# Fitting a helical minibinder to glycine-rich loops

Glycine-rich loops pose an awkward chemical problem: they offer few side chains to grip, so a binder must pack against exposed backbone and accommodate its polar groups. This site, on the C_GCAxxG_C_C family probable redox protein from Denitrobacterium detoxificans, combined such loops with a few hydrophobic residues and charged neighbouring helices.

Target sequence: MNQPDIEKRVMHAHELHERGYNCAQSVACACADLVGFDEATAFKATEGLGGGLGGATETCGAILGGAVVLGYATSHGPRDPHTKLQTYRLTSQLAQRFKQKNTSTICEELKGLTGGPVLRSCPGCIEDALRMTLALLEDAPRP

The starting binder had 65 residues, forming an N-terminal loop and two helices.

Starting sequence: NNEDYSLTYLKQELENLKIVLQNLQDELKSAGGKEAKKIRKRIKYVKKFIKKTIRQIKKKEKQLQ

Co-folded model of the target and the binder:
Amino acid sequence: MNQPDIEKRVMHAHELHERGYNCAQSVACACADLVGFDEATAFKATEGLGGGLGGATETCGAILGGAVVLGYATSHGPRDPHTKLQTYRLTSQLAQRFKQKNTSTICEELKGLTGGPVLRSCPGCIEDALRMTLALLEDAPRP
Amino acid sequence: NNEDYSLTYLKQELENLKIVLQNLQDELKSAGGKEAKKIRKRIKYVKKFIKKTIRQIKKKEKQLQ
């Protein structure tokens, strides 16, 4: 994917977020058409993944939205349930790259709710996870 | 960038912070000793962020009037 197309996706994810999508919904819905994922279904499927699973104590929703996209892109579905390890390679790299850039993958730590500094703003987390997901999609095996 | 947060985001963030606070308050009910002290400290930080978010909402609402 070329750089102008990446920037259009980043802007779209921010626009979705401004409309009221959570971090997971913003990332997943901004990528949905690239992987043949119905946007309305992606929205509903990722709603529970925002806000660090609602209570801030768990993984950033932007990362989880990216993980859903990578899984949808690489999975062969239930009739061939043998593709999870290639998916895990990509989703572990997503989490690792995000952690390397932002120090943490945990919602409350990123937001500074545990007494530390803000490590990354929520729009920043969306942008970072989206860019990393798009990069990893280029490496994804074809189904 | 805090200054670029939309009113929609800020209102949603405020409601999420209230959930975080309620969860911590519920945890405190069954905690003692060092754990209770940790939870009270976290409640303090979350309350600070709630106040900050309320101020940001008021500022944004003034800008949009």

Every structure, gain, loss and unchanged result here was estimated by computation, not measured. Each mutant was made from and compared with the reference, the best design up to that point. Target residues are labelled as such; all others are the binder's.

## 1. T8→V, N16→H, Y45→A

In helix 1, T8 grazed target E18, R19 and G20, while N16 hydrogen-bonded to the target G54 backbone. Y45, in helix 2, lay against target T114 and G115.

Predicted binding improved, and this mutant became the reference. H16 hydrogen-bonded to the backbones of target G51 and G54, A45 met target L113, and V8 remained peripheral. Loop residue S6 also gained a backbone hydrogen bond to target E18. Histidine plausibly suited the exposed backbone, though no substitution was isolated.

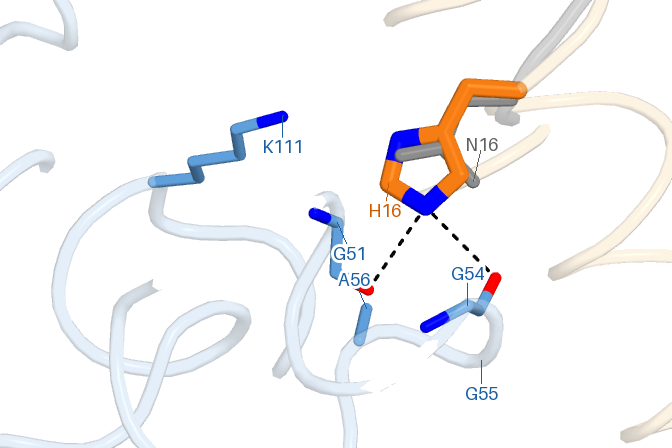
N16→H near target G51, G54 and G55, with the old side chain gray, the new one orange and target residues blue. Throughout, dashed lines are the polar contacts of just the one model drawn; some don't hold up in repeat predictions, and the text doesn't count them.

## 2. S6→R, V8→R, A45→Y

S6 held target E18 through hydrogen bonds and packing, V8 skimmed target E18 to G20, and A45 rested on target L113.

Computed binding went down, and the reference was kept. R6 had no stable contact, R8 only brushed target E18, and Y45 reached target G115. Y5 shifted from target P123 to E18, and Q12 left target G20. Losing the serine's bonds may have contributed.

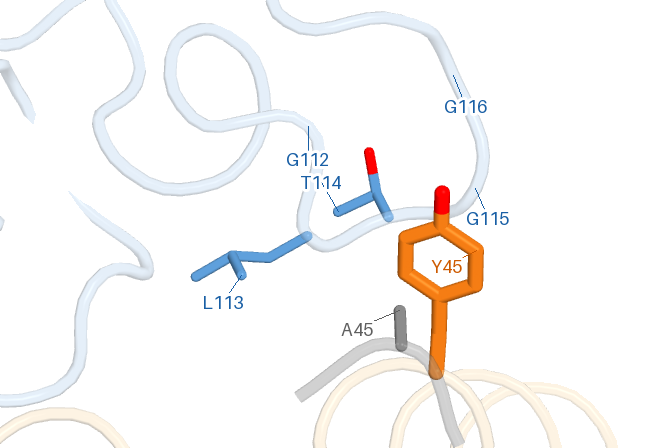
A45→Y beside target L113, T114 and G115.

## 3. R42→M

R42, in helix 2, formed a salt bridge with target E108.

Predicted binding was essentially unchanged, so arginine stayed. M42 settled against target T114, and V46 gained packing with target L113, perhaps offsetting the lost charge pair.

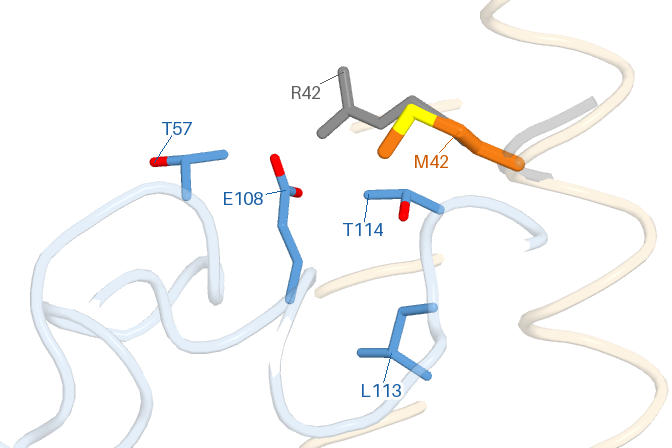
R42→M near target E108, L113 and T114.

## 4. V8→I, E13→K, I19→V, R42→Y

V8 sat lightly by target E18 to G20, and I19 by target G54. E13, in helix 1, and R42 made salt bridges with target K111 and E108, respectively.

The result was a large predicted loss, and nothing was retained. The mutant could not be placed reliably, leaving its contacts unknown. Repulsion between K13 and target K111 was one possible cause.

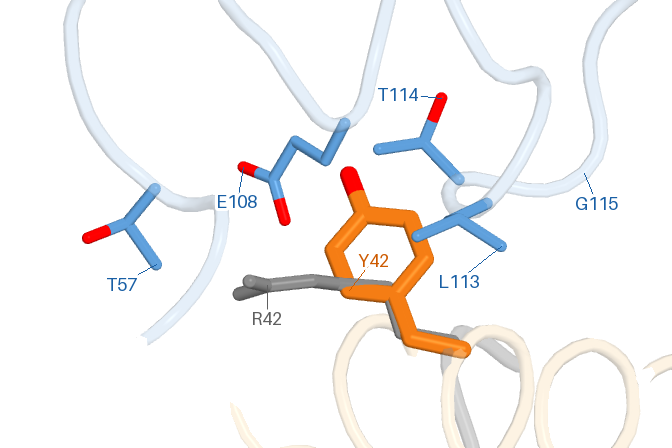
R42→Y, overlaid on the reference pose, near target E108 and T114.

## 5. Q12→H

Q12, in helix 1, lay against target G20.

This mutant was expected to be a stronger binder and became the reference. H12 touched the same glycine, so the contacts alone did not explain the gain. A flat ring may have fitted the backbone better than a flexible chain.

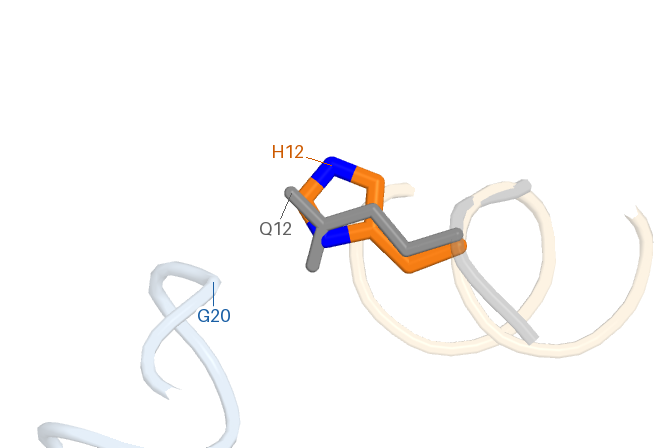
Q12→H beside target G20.

## 6. H12→R

The newly adopted H12 covered target G20.

With arginine there, computed binding fell sharply, and histidine was kept. R12 preserved the packing and added a hydrogen bond to the target G20 backbone, but S6 lost hydrogen bonds and packing with target E18. The longer side chain probably gained its bond at the expense of the neighbouring loop's fit.

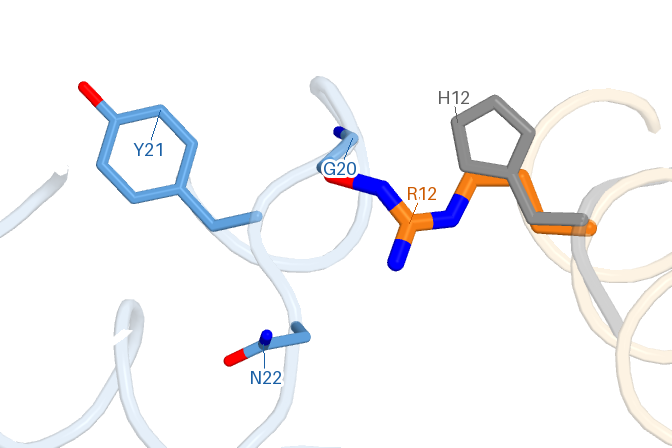
H12→R near target G20, Y21 and N22.

## 7. V8→R, I19→M, V46→I

All three made only glancing contacts: V8 with target E18 to G20, I19 with target G54, and V46 with target L113.

Predicted binding was greatly reduced, and the mutant was dropped. R8 hydrogen-bonded to the target E18 backbone, while M19 and I46 packed more fully against their partners. However, S6 lost part of its hold on target E18, and H12 left target G20. The bulkier residues may have displaced more valuable contacts.

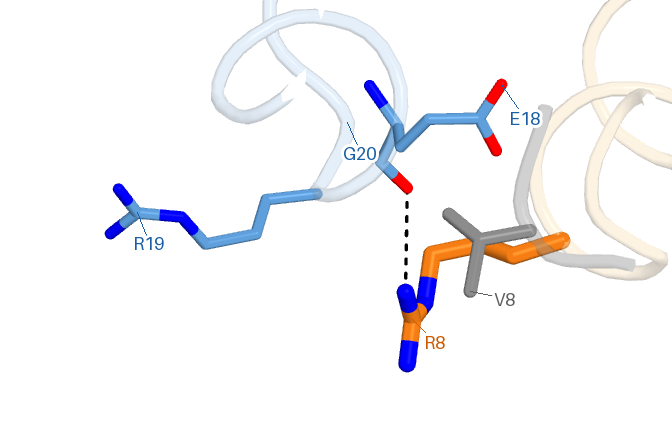
V8→R beside target E18, R19 and G20.

## 8. E13→Q

E13 paired its negative charge with target K111.

The substitution brought a predicted loss, so glutamate remained. Q13 found no lasting partner, and F49 lost its packing with target V118. Because glutamine is similar in size but neutral, the charge was probably what mattered.

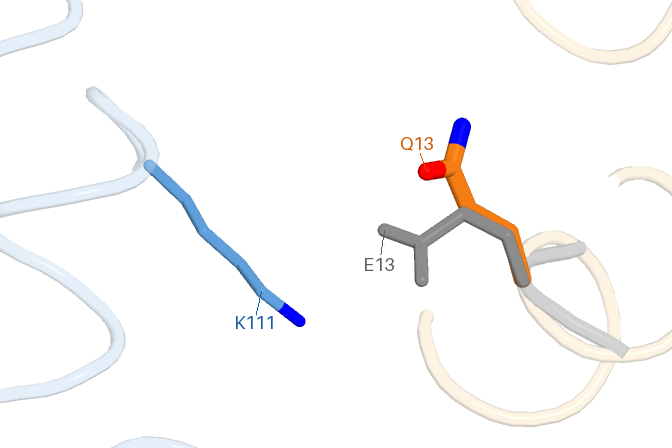
E13→Q opposite target K111.

## 9. V20→L

V20, in helix 1, nestled against target G55 and A56.

The mutant was expected to be a weaker binder and was set aside. L20 kept both contacts, but H16 lost its hydrogen bond to the target G51 backbone. Leucine's extra length may have nudged the helix away from this loop.

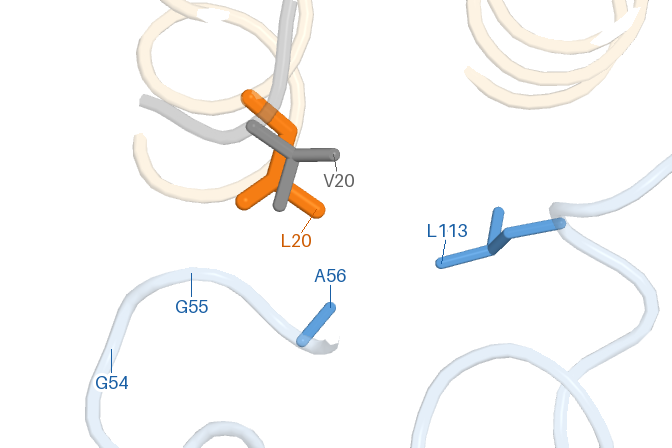
V20→L near target G54, G55 and A56.

## 10. S6→L

S6 tied the N-terminal loop to target E18 through hydrogen bonds and close packing.

Computed binding dropped steeply, and serine stayed. L6 made no persistent contact, and a new hydrogen bond from H16 to target K111 did not compensate. This isolated substitution suggested that serine's hydroxyl, small size or both were important.

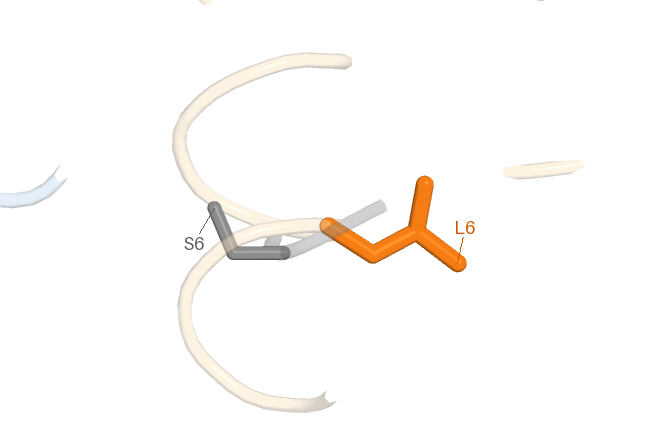
S6→L, with the reference binder overlaid on the new pose and no target residue close enough to draw.

## 11. Y9→T, H12→S, F49→E

Y9, in helix 1, leaned on target H17, and H12 on target G20. F49, in helix 2, covered target G112, L113 and V118.

Predicted binding was reduced, leaving the reference in place. T9 hydrogen-bonded to the target H17 backbone, S12 lost stable contact, and E49 retained only target L113. Lost ring packing and a charge beside hydrophobic residues were both plausible costs.

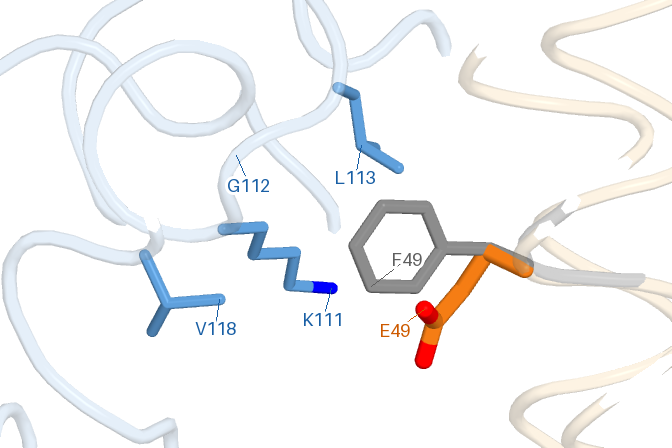
F49→E near target G112, L113 and V118.

## 12. L24→V, V46→T, K51→R, E61→K

V46 brushed target L113. L24 in helix 1, and K51 and E61 in helix 2, had no consistent target partners.

Computed binding went up, and all four substitutions entered the reference. T46 still only brushed target L113, the others remained out of contact, and F49 lost its packing with target G112. The contacts did not account for this gain.

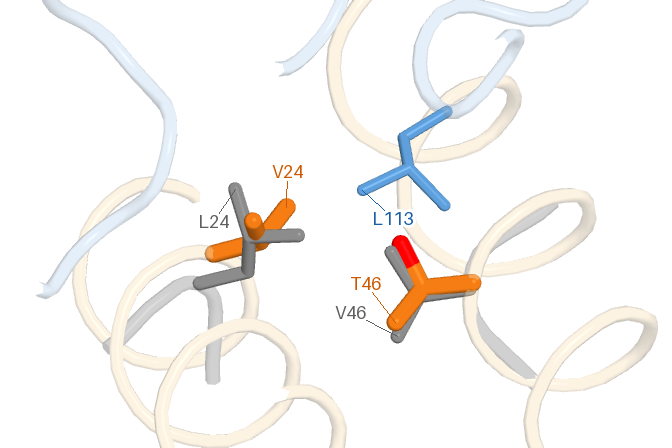
V46→T and L24→V, shown with target L113.

## 13. Y9→A

The Y9 side chain rested on target H17.

Predicted binding held about level, and the reference kept tyrosine. A9 only skimmed target H17 and E18, but Y5 now packed against target H17, possibly standing in for the missing ring.

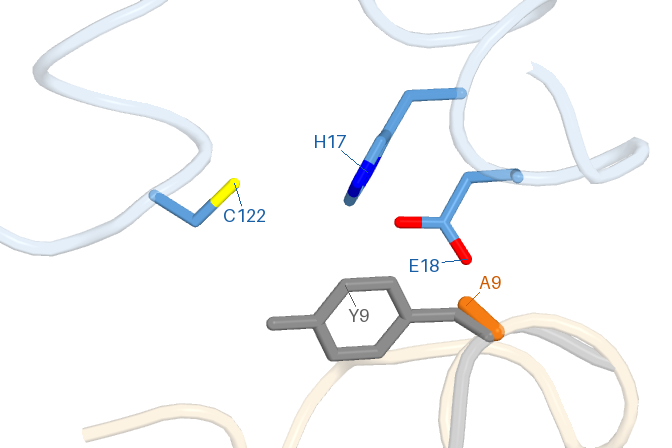
Y9→A near target H17, E18 and C122.

## 14. N1→D, S6→K, K41→Q, T46→I

N1 had no regular partner, while S6 hydrogen-bonded to the target E18 backbone. In helix 2, K41 lay against target G115 and T46 grazed target L113.

A large predicted loss followed, and none was carried forward. K6 and Q41 kept only faint contacts, I46 packed against target L113, and Y5 moved from target P123 to E18 and R19. Replacing serine was a likely contributor, given S6→L.

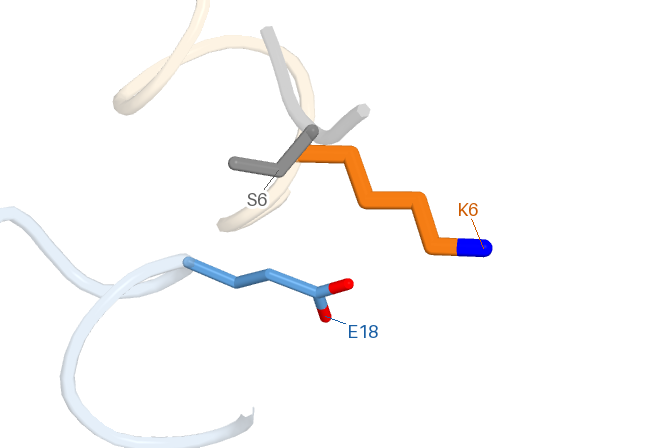
S6→K beside target E18.

## 15. H12→M, A45→Q, F49→A

H12 contacted target G20, A45 met target L113, and F49 spanned target L113 and V118.

This combination was expected to bind more weakly and was not adopted. Q45 reached target L113 and G115, but M12 merely grazed target G20 and Y21, and A49 scarcely reached target L113. Removing the two rings probably cost more packing than glutamine supplied.

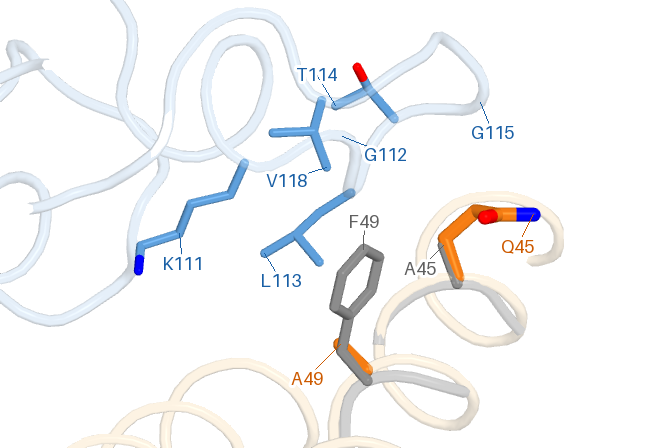
A45→Q and F49→A near target L113, G115 and V118.

## 16. S6→A, E13→I, N23→H, R42→K

S6 held target E18, and N23, in helix 1, lightly touched target G55. E13 and R42 paired with target K111 and E108, respectively.

Predicted binding was much reduced, so the reference stood. K42 preserved arginine's contacts and H23 remained marginal. A6 lost the hydrogen bond, I13 lost the salt bridge, and V20 slipped off target G55. The earlier single substitutions pointed to positions 6 and 13 as likely causes.

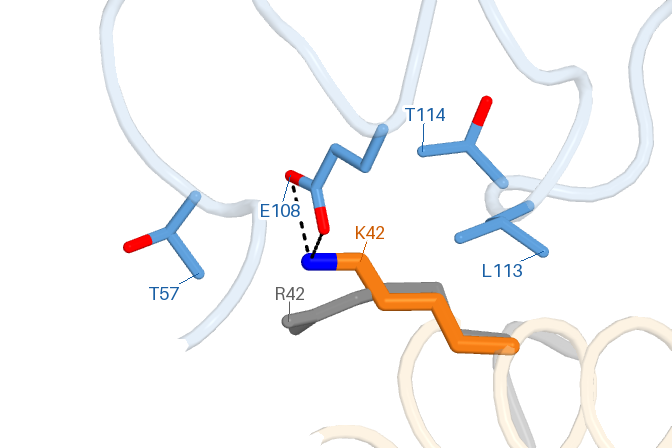
R42→K near target E108 and T114.

## 17. N1→Q

N1, at the tip of the N-terminal loop, made no sustained target contact.

Computed binding stayed about the same, and asparagine was retained. Q1 was equally unengaged, consistent with a conservative change outside the interface.

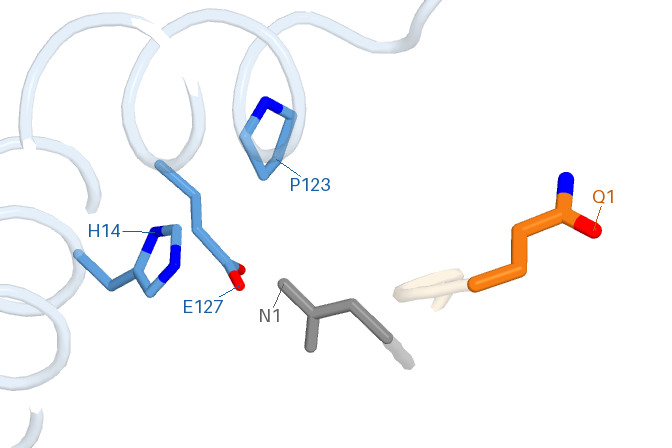
N1→Q, shown with target H14, P123 and E127.

## 18. V20→W, T46→I, F49→Y

V20 fitted against target G55 and A56, T46 skimmed target L113, and F49 covered target L113 and V118.

The mutant was expected to be a far weaker binder and was discarded. No dependable bound arrangement emerged. Since even leucine was unfavorable at position 20, crowding by tryptophan seemed plausible, though the substitutions were not separated.

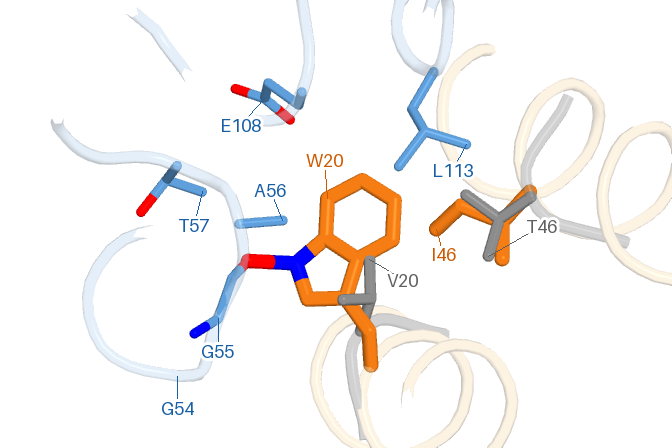
V20→W and T46→I near target G55, A56 and L113.

## The final design and what the predictions favored

Mutant 12 was the best overall, with a confidently modelled interface and a large predicted gain over the start. It carried T8→V, Q12→H, N16→H, L24→V, Y45→A, V46→T, K51→R and E61→K.

Final sequence: NNEDYSLVYLKHELEHLKIVLQNVQDELKSAGGKEAKKIRKRIKATKKFIRKTIRQIKKKKKQLQ

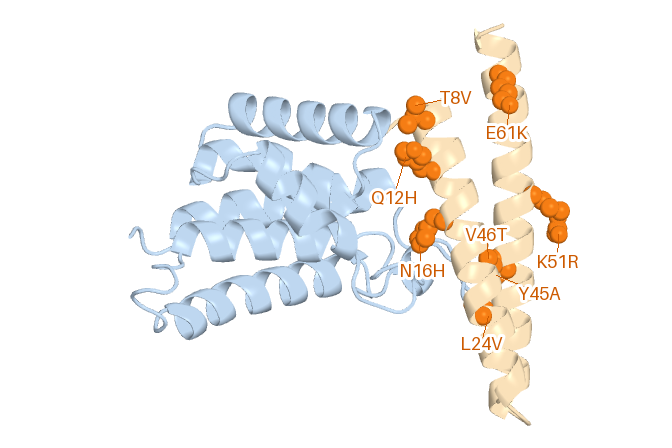
The final complex, with the target pale blue, the binder pale orange and side chains that differ from the start as orange spheres.

The predictions most clearly favored a small hydrogen-bonding serine at position 6 beside target E18, histidine at 12 against target G20, a negative charge at 13 facing target K111, and compact valine at 20 against target G55 and A56.

Combined substitutions also supported H16 for bonding to the target G51 and G54 backbones, and small A45 with aromatic F49 around target L113, where the untested L17 also packed. Y9 and R42 appeared more tolerant, accepting alanine and methionine, respectively.

The predictions disfavored replacing S6, neutralizing E13, enlarging V20 or placing arginine at 12. Added contacts did not improve predicted binding when they came with a loosened hold on target E18.